Client: The target is acylphosphatase: MVAYRVFLSGIVQGVGFRAYTKTLAESYGLDGWVRNMPDGRVEVFVQGDKDTVWDFFKKLSEGPPLSKVELMEIRKEVIRDEERGFSVRY

The starting nanobody, numbered sequentially: QVQLVESGGGSVQAGGSLRLSCAASGNTDIILAMGWFRQAPGKEREGVAALIGFSGKTYYADSVKGRFTVSLDNAKNTVYLQMNSLKPEDTALYYCAASDTLHLGRMLPPNVYDYWGQGTQVTVSA

This is the structural model for those sequences.
């Protein structure tokens, strides 16, 4: 079990990125959330099996069709037992 | 804490080959990218090659494209640099570096990397 905080920069807001992220995370059975940041970035918290999370990162870096991910910063986080399911956070 | 240990440096004649290895240990779960850098006497440290772990995407300096290949052995947490067709200009101290940050399209600048090895000398004689 690993947990990460992810910050995505580029053309990532207004392109369906949060819906893409939620659907993707649910397909992998990952827990966490995604939100738009005021500075134009997308922030993701994700936890689950390491190999599953790495597959998720690969797909996340591709993004939905109208997006362009220019920077992806990933930082290790502490597992949060209370975070179940995957949601859009505002 | 991440520790990086380079090996495989040495002396070779121009046109020869060397393979560098960099073994990562410690908290390797945070490593997302690894790269190779070099510093010749009197010059700044420059990016040579980099690899993103989860995608396998690679980056190369123009001066080494077609001659050097970076690869990763995930089972051993070890990144390699295969250096072919070596030139005297490739003479430098070679460093392994690792990052917990990605900058897609810009993985060769040294300031993206947080963890560094001690370096291994490569000397290419005419």
């Amino acid at each position: 079990m690993v947990a990460y905080r992810v910050f995505l920069s580029g053309i990532v807001q207004g392109v369906g990125f949060r819906a893409y992220t939620k659907t993707l995370a649910e397909s992998y059975g990952l827990d966490g959330w995604v939100r738009n940041m005021p500075d134009g970035r997308v922030e993701v918290f994700v936890q689950g099996d390491k190999d599953t999370v790495w597959d998720f990162f690969k797909k996340l870096s591709e993004g939905p069709p109208l997006s362009k991910v220019e920077l992806m910063e990933i930082r290790k986080e502490v597992i949060r037992d209370e975070e179940r399911g995957f949601s859009v956070r505002y | 804490q991440v520790q990086l240990v380079e090996s495989g440096g040495g002396s070779v004649q121009a046109g020869g080959s060397l393979r560098l290895s960099c073994a990562a240990s410690g908290n390797t779960d945070i490593i997302l990218a690894m790269g190779w850098f070099r510093q010749a006497p009197g010059k700044e440290r420059e990016g040579v090659a980099a690899l993103i772990g989860f995608s396998g995407k690679t980056y190369y300096a123009d001066s080494v494209k077609g001659r050097f290949t970076v690869s990763l052995d995930n089972a051993k947490n070890t990144v390699y640099l295969q250096m072919n067709s070596l030139k005297p200009e490739d003479t430098a101290l070679y460093y392994c570096a690792a990052s917990d940050t990605l900058h897609l399209g810009r993985m060769l600048p040294p300031n993206v990397y947080d963890y560094w090895g001690q370096g291994t000398q490569v000397t290419v004689s005419a």

Consultant: All structures and binding effects here are computed, not measured, and may be mistaken.

Client: In the binder's CDR1, Ile30 rests against the target's Lys76. Does threonine in place of Ile30 compromise recognition?

Consultant: No, predicted recognition improves, and this candidate becomes the parent. Thr30 touches the target's Ile74, Arg75 and Lys76; a smaller, polar side chain probably suits this charged stretch.

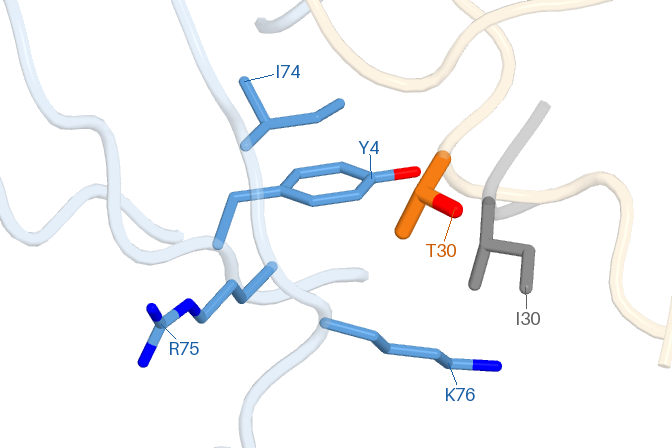
Threonine in place of Ile30, with old side chain gray, new orange, and target Tyr4, Ile74, Arg75 and Lys76 blue. Here and below, any dashes link polar atoms that lie close in one sampled model; the description keeps to bonds found in a majority of the models.

Client: His103 in CDR3 contacts the target's Leu71. Is tryptophan in place of His103 an upgrade or a downgrade?

Consultant: A large predicted downgrade. Trp103 adds the target's Glu73, but the binder shifts and its Asp29 loses a salt bridge to the target's Lys76. The ring may be too bulky.

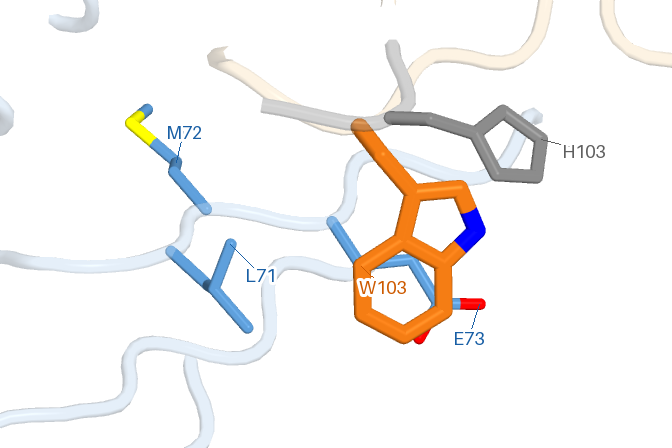
Tryptophan in place of His103, by target Leu71, Met72 and Glu73.

Client: Asp29 makes that salt bridge and hydrogen-bonds through its backbone to the target's Tyr4. With proline in place of Asp29, is binding preserved, improved or reduced?

Consultant: Greatly reduced, by prediction. Both bonds vanish, plausibly because proline has neither a charge nor a backbone NH.

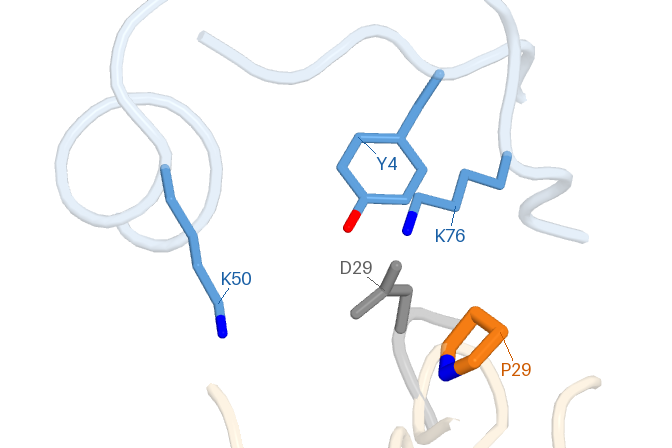
Proline in place of Asp29, by target Tyr4, Lys50 and Lys76.

Client: Asp100 pairs backbones with the target's Ile74; Val112 has no lasting contact. Do histidine in place of Asp100 and serine in place of Val112 destabilize the association?

Consultant: Yes, the modelled association is less stable. The backbone bond goes and Ser112 stays clear of the target, though neither replacement can be blamed individually.

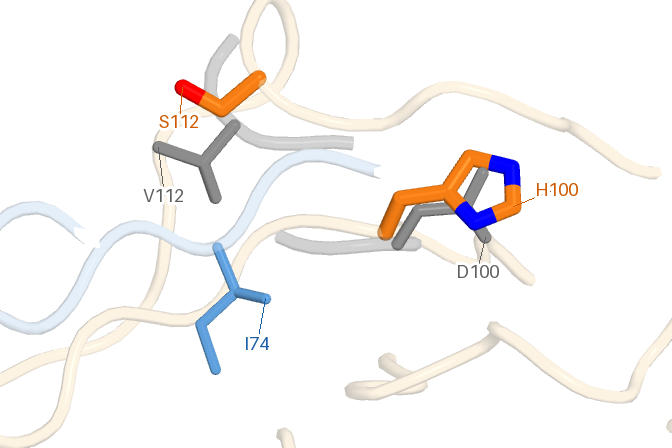
Histidine in place of Asp100 and serine in place of Val112, with target Ile74.

Client: Leu104 touches the target's Val69 and pairs backbones with its Glu70. Would you keep or drop glutamine in place of Leu104?

Consultant: Drop it; predicted binding suffers. The binder slides, pairing Gln104 with the target's Met72 and breaking Asp29's bonds. Losing the hydrophobic contact may prompt the move.

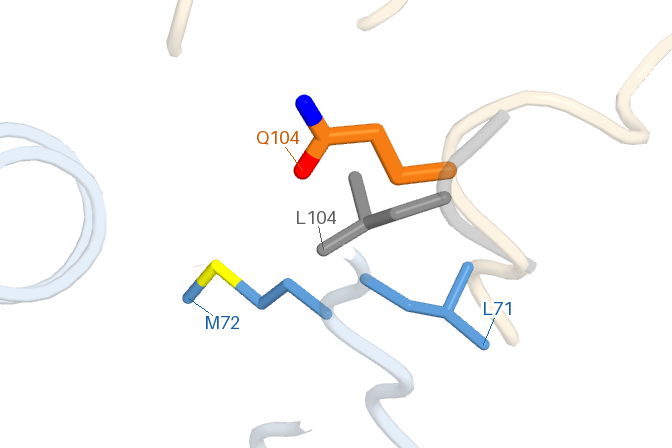
Glutamine in place of Leu104, by target Leu71 and Met72.

Client: Phe54 in CDR2 nestles among the target's Trp54, Phe57, Lys58, Ser61 and Met72; Leu102 touches and pairs backbones with that methionine. Tell me what valine in place of Phe54, with methionine in place of Leu102, does to affinity.

Consultant: It lowers predicted affinity sharply, and no reliable binding arrangement emerges. Valine probably cannot cover that aromatic patch, but methionine may share the blame.

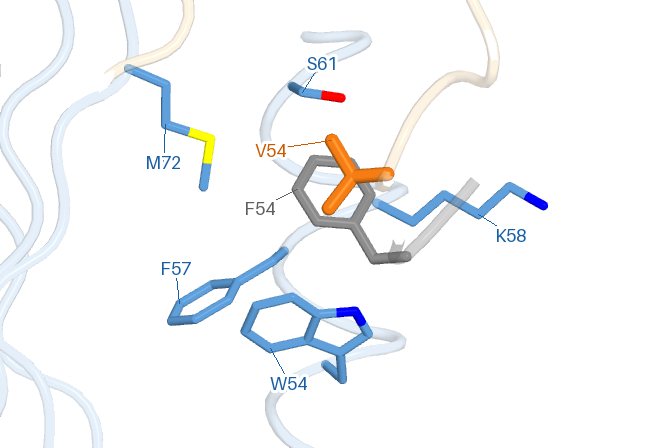
Valine in place of Phe54, with target Trp54, Phe57, Lys58, Ser61 and Met72.

Client: Ala33 has no regular contact, and Thr101 leans on the target's Leu71. Do leucine in place of Ala33 and serine in place of Thr101 compromise recognition?

Consultant: No, computed recognition improves, making this the parent. Leu33 stays off the target and Ser101 only grazes it, so the contacts leave the gain unexplained.

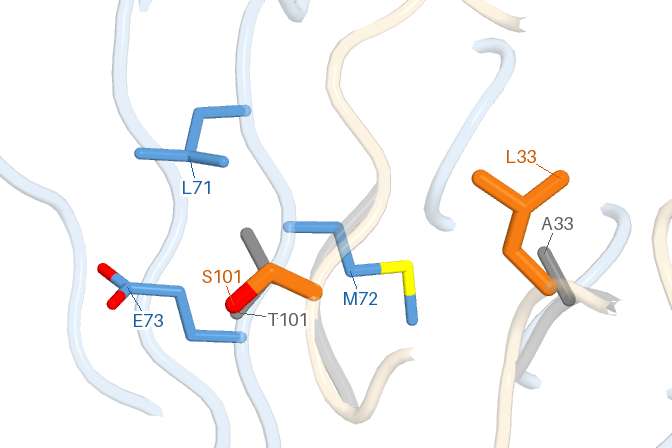
Serine in place of Thr101 and leucine in place of Ala33, with target Leu71, Met72 and Glu73.

Client: Leu102 still pairs backbones with the target's Met72. Is glutamine in place of Leu102 an upgrade or a downgrade?

Consultant: A steep downgrade in the prediction. Gln102 loses steady contact altogether, suggesting that leucine helps seat this backbone.

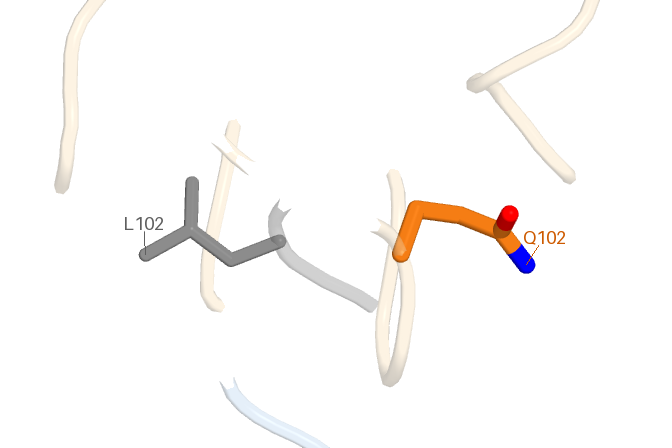
Glutamine in place of Leu102, with no target residue close enough to show.

Client: In this parent, His103 also lies against the target's Leu71. Is binding preserved, improved or reduced with tryptophan in place of His103?

Consultant: Predicted binding is again much reduced. Trp103 keeps that contact and a few others appear elsewhere, so the contacts offer no explanation; bulk remains a suspect.

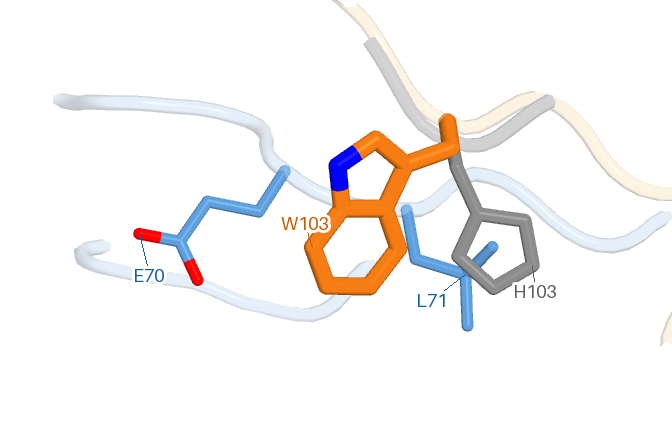
Tryptophan in place of His103, by target Glu70 and Leu71.

Client: Leu32 touches the target's Met72 and Ile74, while Ser101 skims its Leu71, Met72 and Glu73. Do valine in place of Leu32 and phenylalanine in place of Ser101 destabilize the association?

Consultant: Yes, predicted stability falls. Phe101 settles against the target's Leu71 and Glu73, but Val32 no longer reaches its Met72. Either the shortening or the added bulk could be responsible.

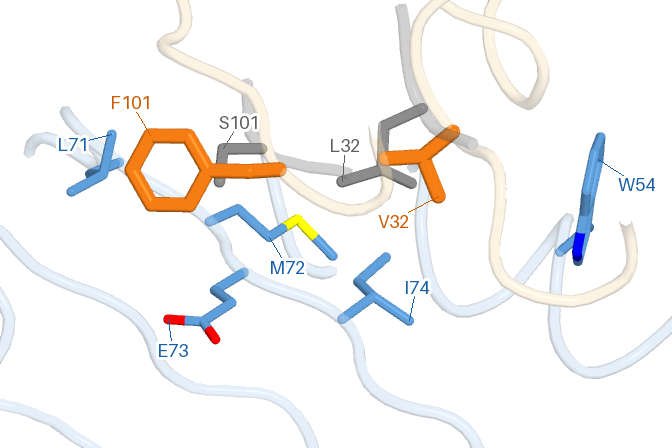
Phenylalanine in place of Ser101 and valine in place of Leu32, with target Leu71, Met72, Glu73 and Ile74.

Client: Back at His103, beside the target's Leu71, would you keep or drop serine in place of His103?

Consultant: Drop it; modelled binding weakens. Ser103 loses that contact and the binder shifts. With tryptophan also disfavored, histidine's intermediate size seems to fit.

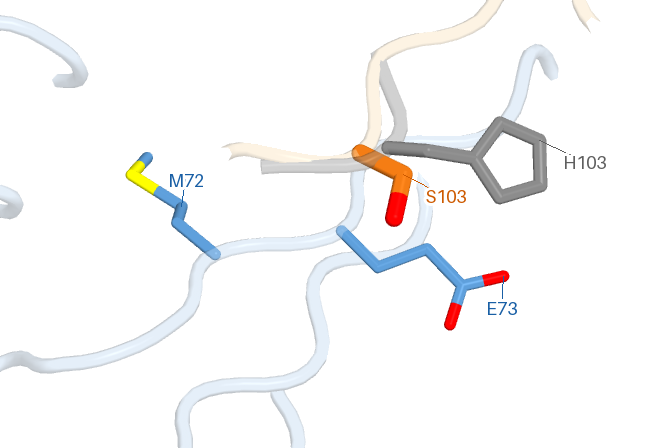
Serine in place of His103, by target Met72 and Glu73.

Client: Ser101 only brushes the target. Tell me what leucine in place of Ser101 does to affinity.

Consultant: Expected affinity drops steeply. Leu101 makes little contact, and the binder's Asp29 and Thr30 lose some of theirs. A larger hydrophobic group may unsettle the neighboring loop.

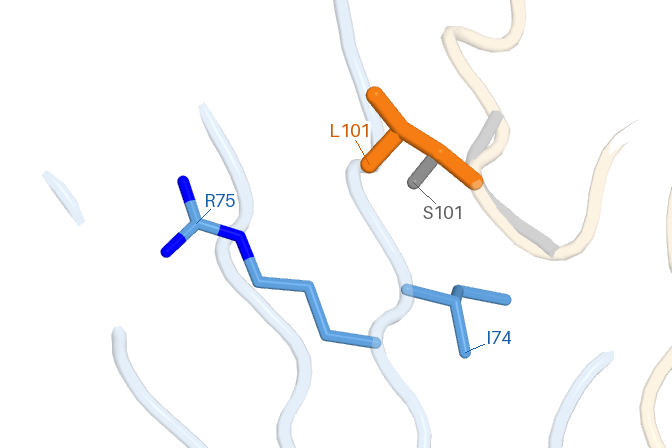
Leucine in place of Ser101, by target Ile74 and Arg75.

Client: Does isoleucine in place of Leu102, the backbone partner of the target's Met72, compromise recognition?

Consultant: Yes, predicted recognition is compromised, although the backbone bond survives. Hydrophobicity alone seems insufficient; branching nearer the backbone may fit less well.

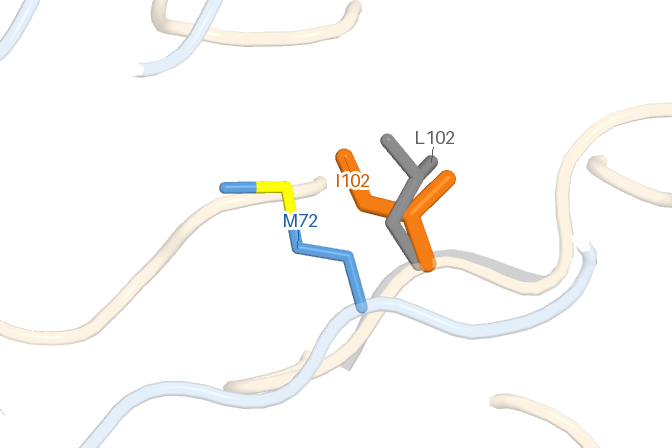
Isoleucine in place of Leu102, by target Met72.

Client: Ser55 in CDR2 meets the target's Lys58. Is asparagine in place of Ser55 an upgrade or a downgrade?

Consultant: A computed downgrade. Asn55 hardly reaches the lysine, and the binder shifts, breaking Asp29's bonds. Space beside the helix may be limited.

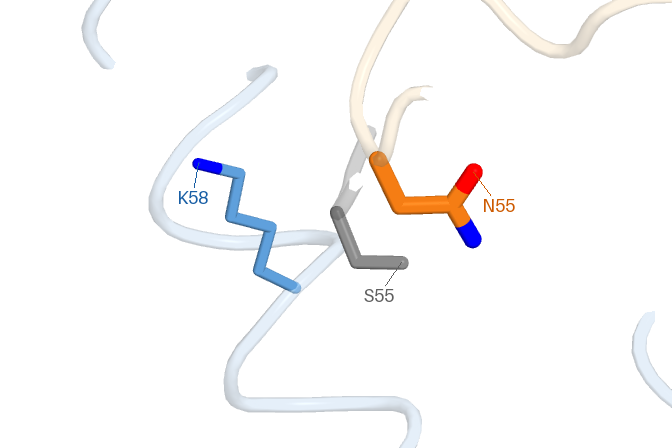
Asparagine in place of Ser55, by target Lys58.

Client: Asp100 now only grazes the target, while Leu104 holds the target's Val69 and Glu70. With histidine in place of Asp100 and methionine in place of Leu104, is binding preserved, improved or reduced?

Consultant: Roughly preserved in the prediction, so the parent stays. His100 pairs backbones with the target's Ile74, and Met104 keeps leucine's contacts while adding the target's Ser61. More contact brings no evident gain.

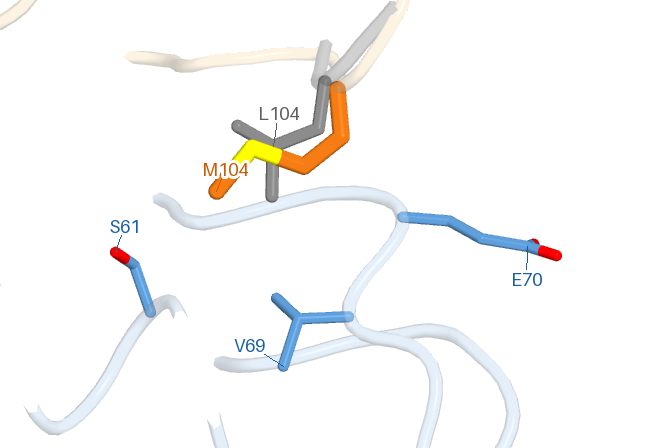
Methionine in place of Leu104, by target Ser61, Val69 and Glu70.

Client: Met107 in CDR3 has no stable target contact. Does glutamate in place of Met107 destabilize the association?

Consultant: No, the predicted association is more stable, and this becomes the parent. Glu107 makes no steady contact either, so any effect is presumably indirect, perhaps through charge or loop shape.

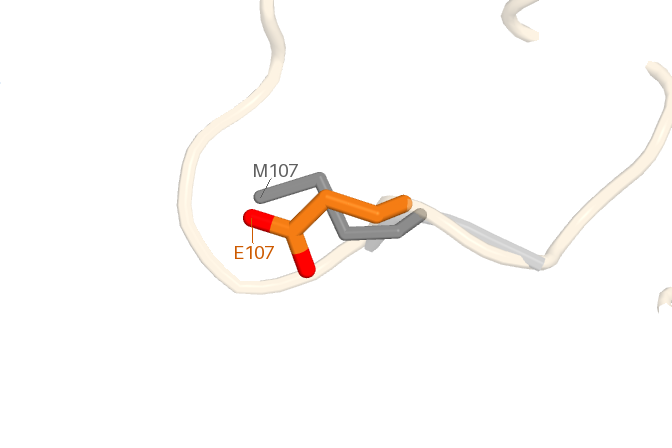
Glutamate in place of Met107, with no target residue close enough to show.

Client: Ser101 still skims the target, and Leu104 still holds the target's Val69 and Glu70. Would you keep or drop asparagine in place of Ser101 with threonine in place of Leu104?

Consultant: Keep them; predicted binding improves, giving a new parent. The binder shifts: Asn101 hydrogen-bonds to the backbone of the target's Lys76, while Thr104 touches its Leu71 and bonds to its Met72 backbone through both main chain and side chain. These bonds may offset Asp29 losing its own, though neither replacement can take sole credit.

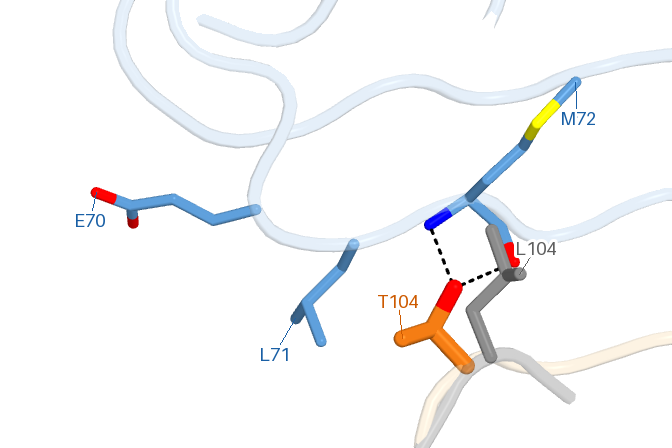
Threonine in place of Leu104, by target Glu70, Leu71 and Met72.

Client: Asp29 now lies against the target's Lys50. Tell me what glycine in place of Asp29 does to affinity.

Consultant: It lowers predicted affinity greatly. Gly29 makes only faint contact, and the binder's framework Asn74 loses its hydrogen bond to that lysine. Aspartate may help position the lysine or steady CDR1.

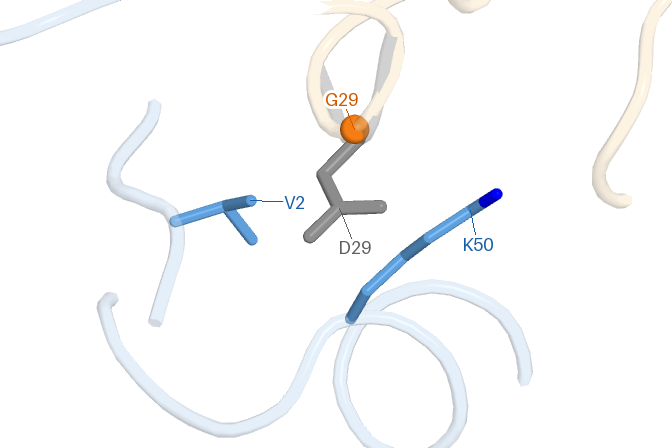
Glycine in place of Asp29, by target Val2 and Lys50.

Client: Which design comes out best?

Consultant: The one carrying Thr30, Leu33, Asn101, Thr104 and Glu107, predicted to bind far better than the start, with a confidently modelled interface: QVQLVESGGGSVQAGGSLRLSCAASGNTDTILLMGWFRQAPGKEREGVAALIGFSGKTYYADSVKGRFTVSLDNAKNTVYLQMNSLKPEDTALYYCAASDNLHTGRELPPNVYDYWGQGTQVTVSA

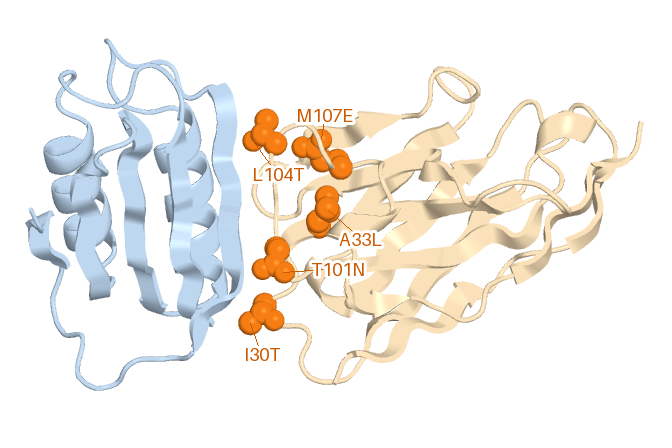
The final complex, target pale blue and binder pale orange, with changed side chains as orange spheres.

Client: What does this target want from a binder?

Consultant: The predictions favor a CDR3 running along the target's strand from Leu71 to Lys76. There the binder's Leu102 and Thr104 pair backbones with it, Asn101 adds a hydrogen bond, Asp100 supplies a salt bridge, and medium-sized His103 meets the target's Glu73.

The binder's aromatic Phe54 and aliphatic Leu32 cover the hydrophobic patch around the target's Phe57 and Ile74, though each was only replaced as part of a pair. Small, polar Thr30 sits by the target's Val2 and Tyr4, and acidic Asp29 by its Lys50. Away from the interface, Glu107 is favored too.

On the binder, the predictions argue against proline or glycine at 29, asparagine at 55, large hydrophobic groups at 101, glutamine or isoleucine at 102, tryptophan or serine at 103, and glutamine at 104.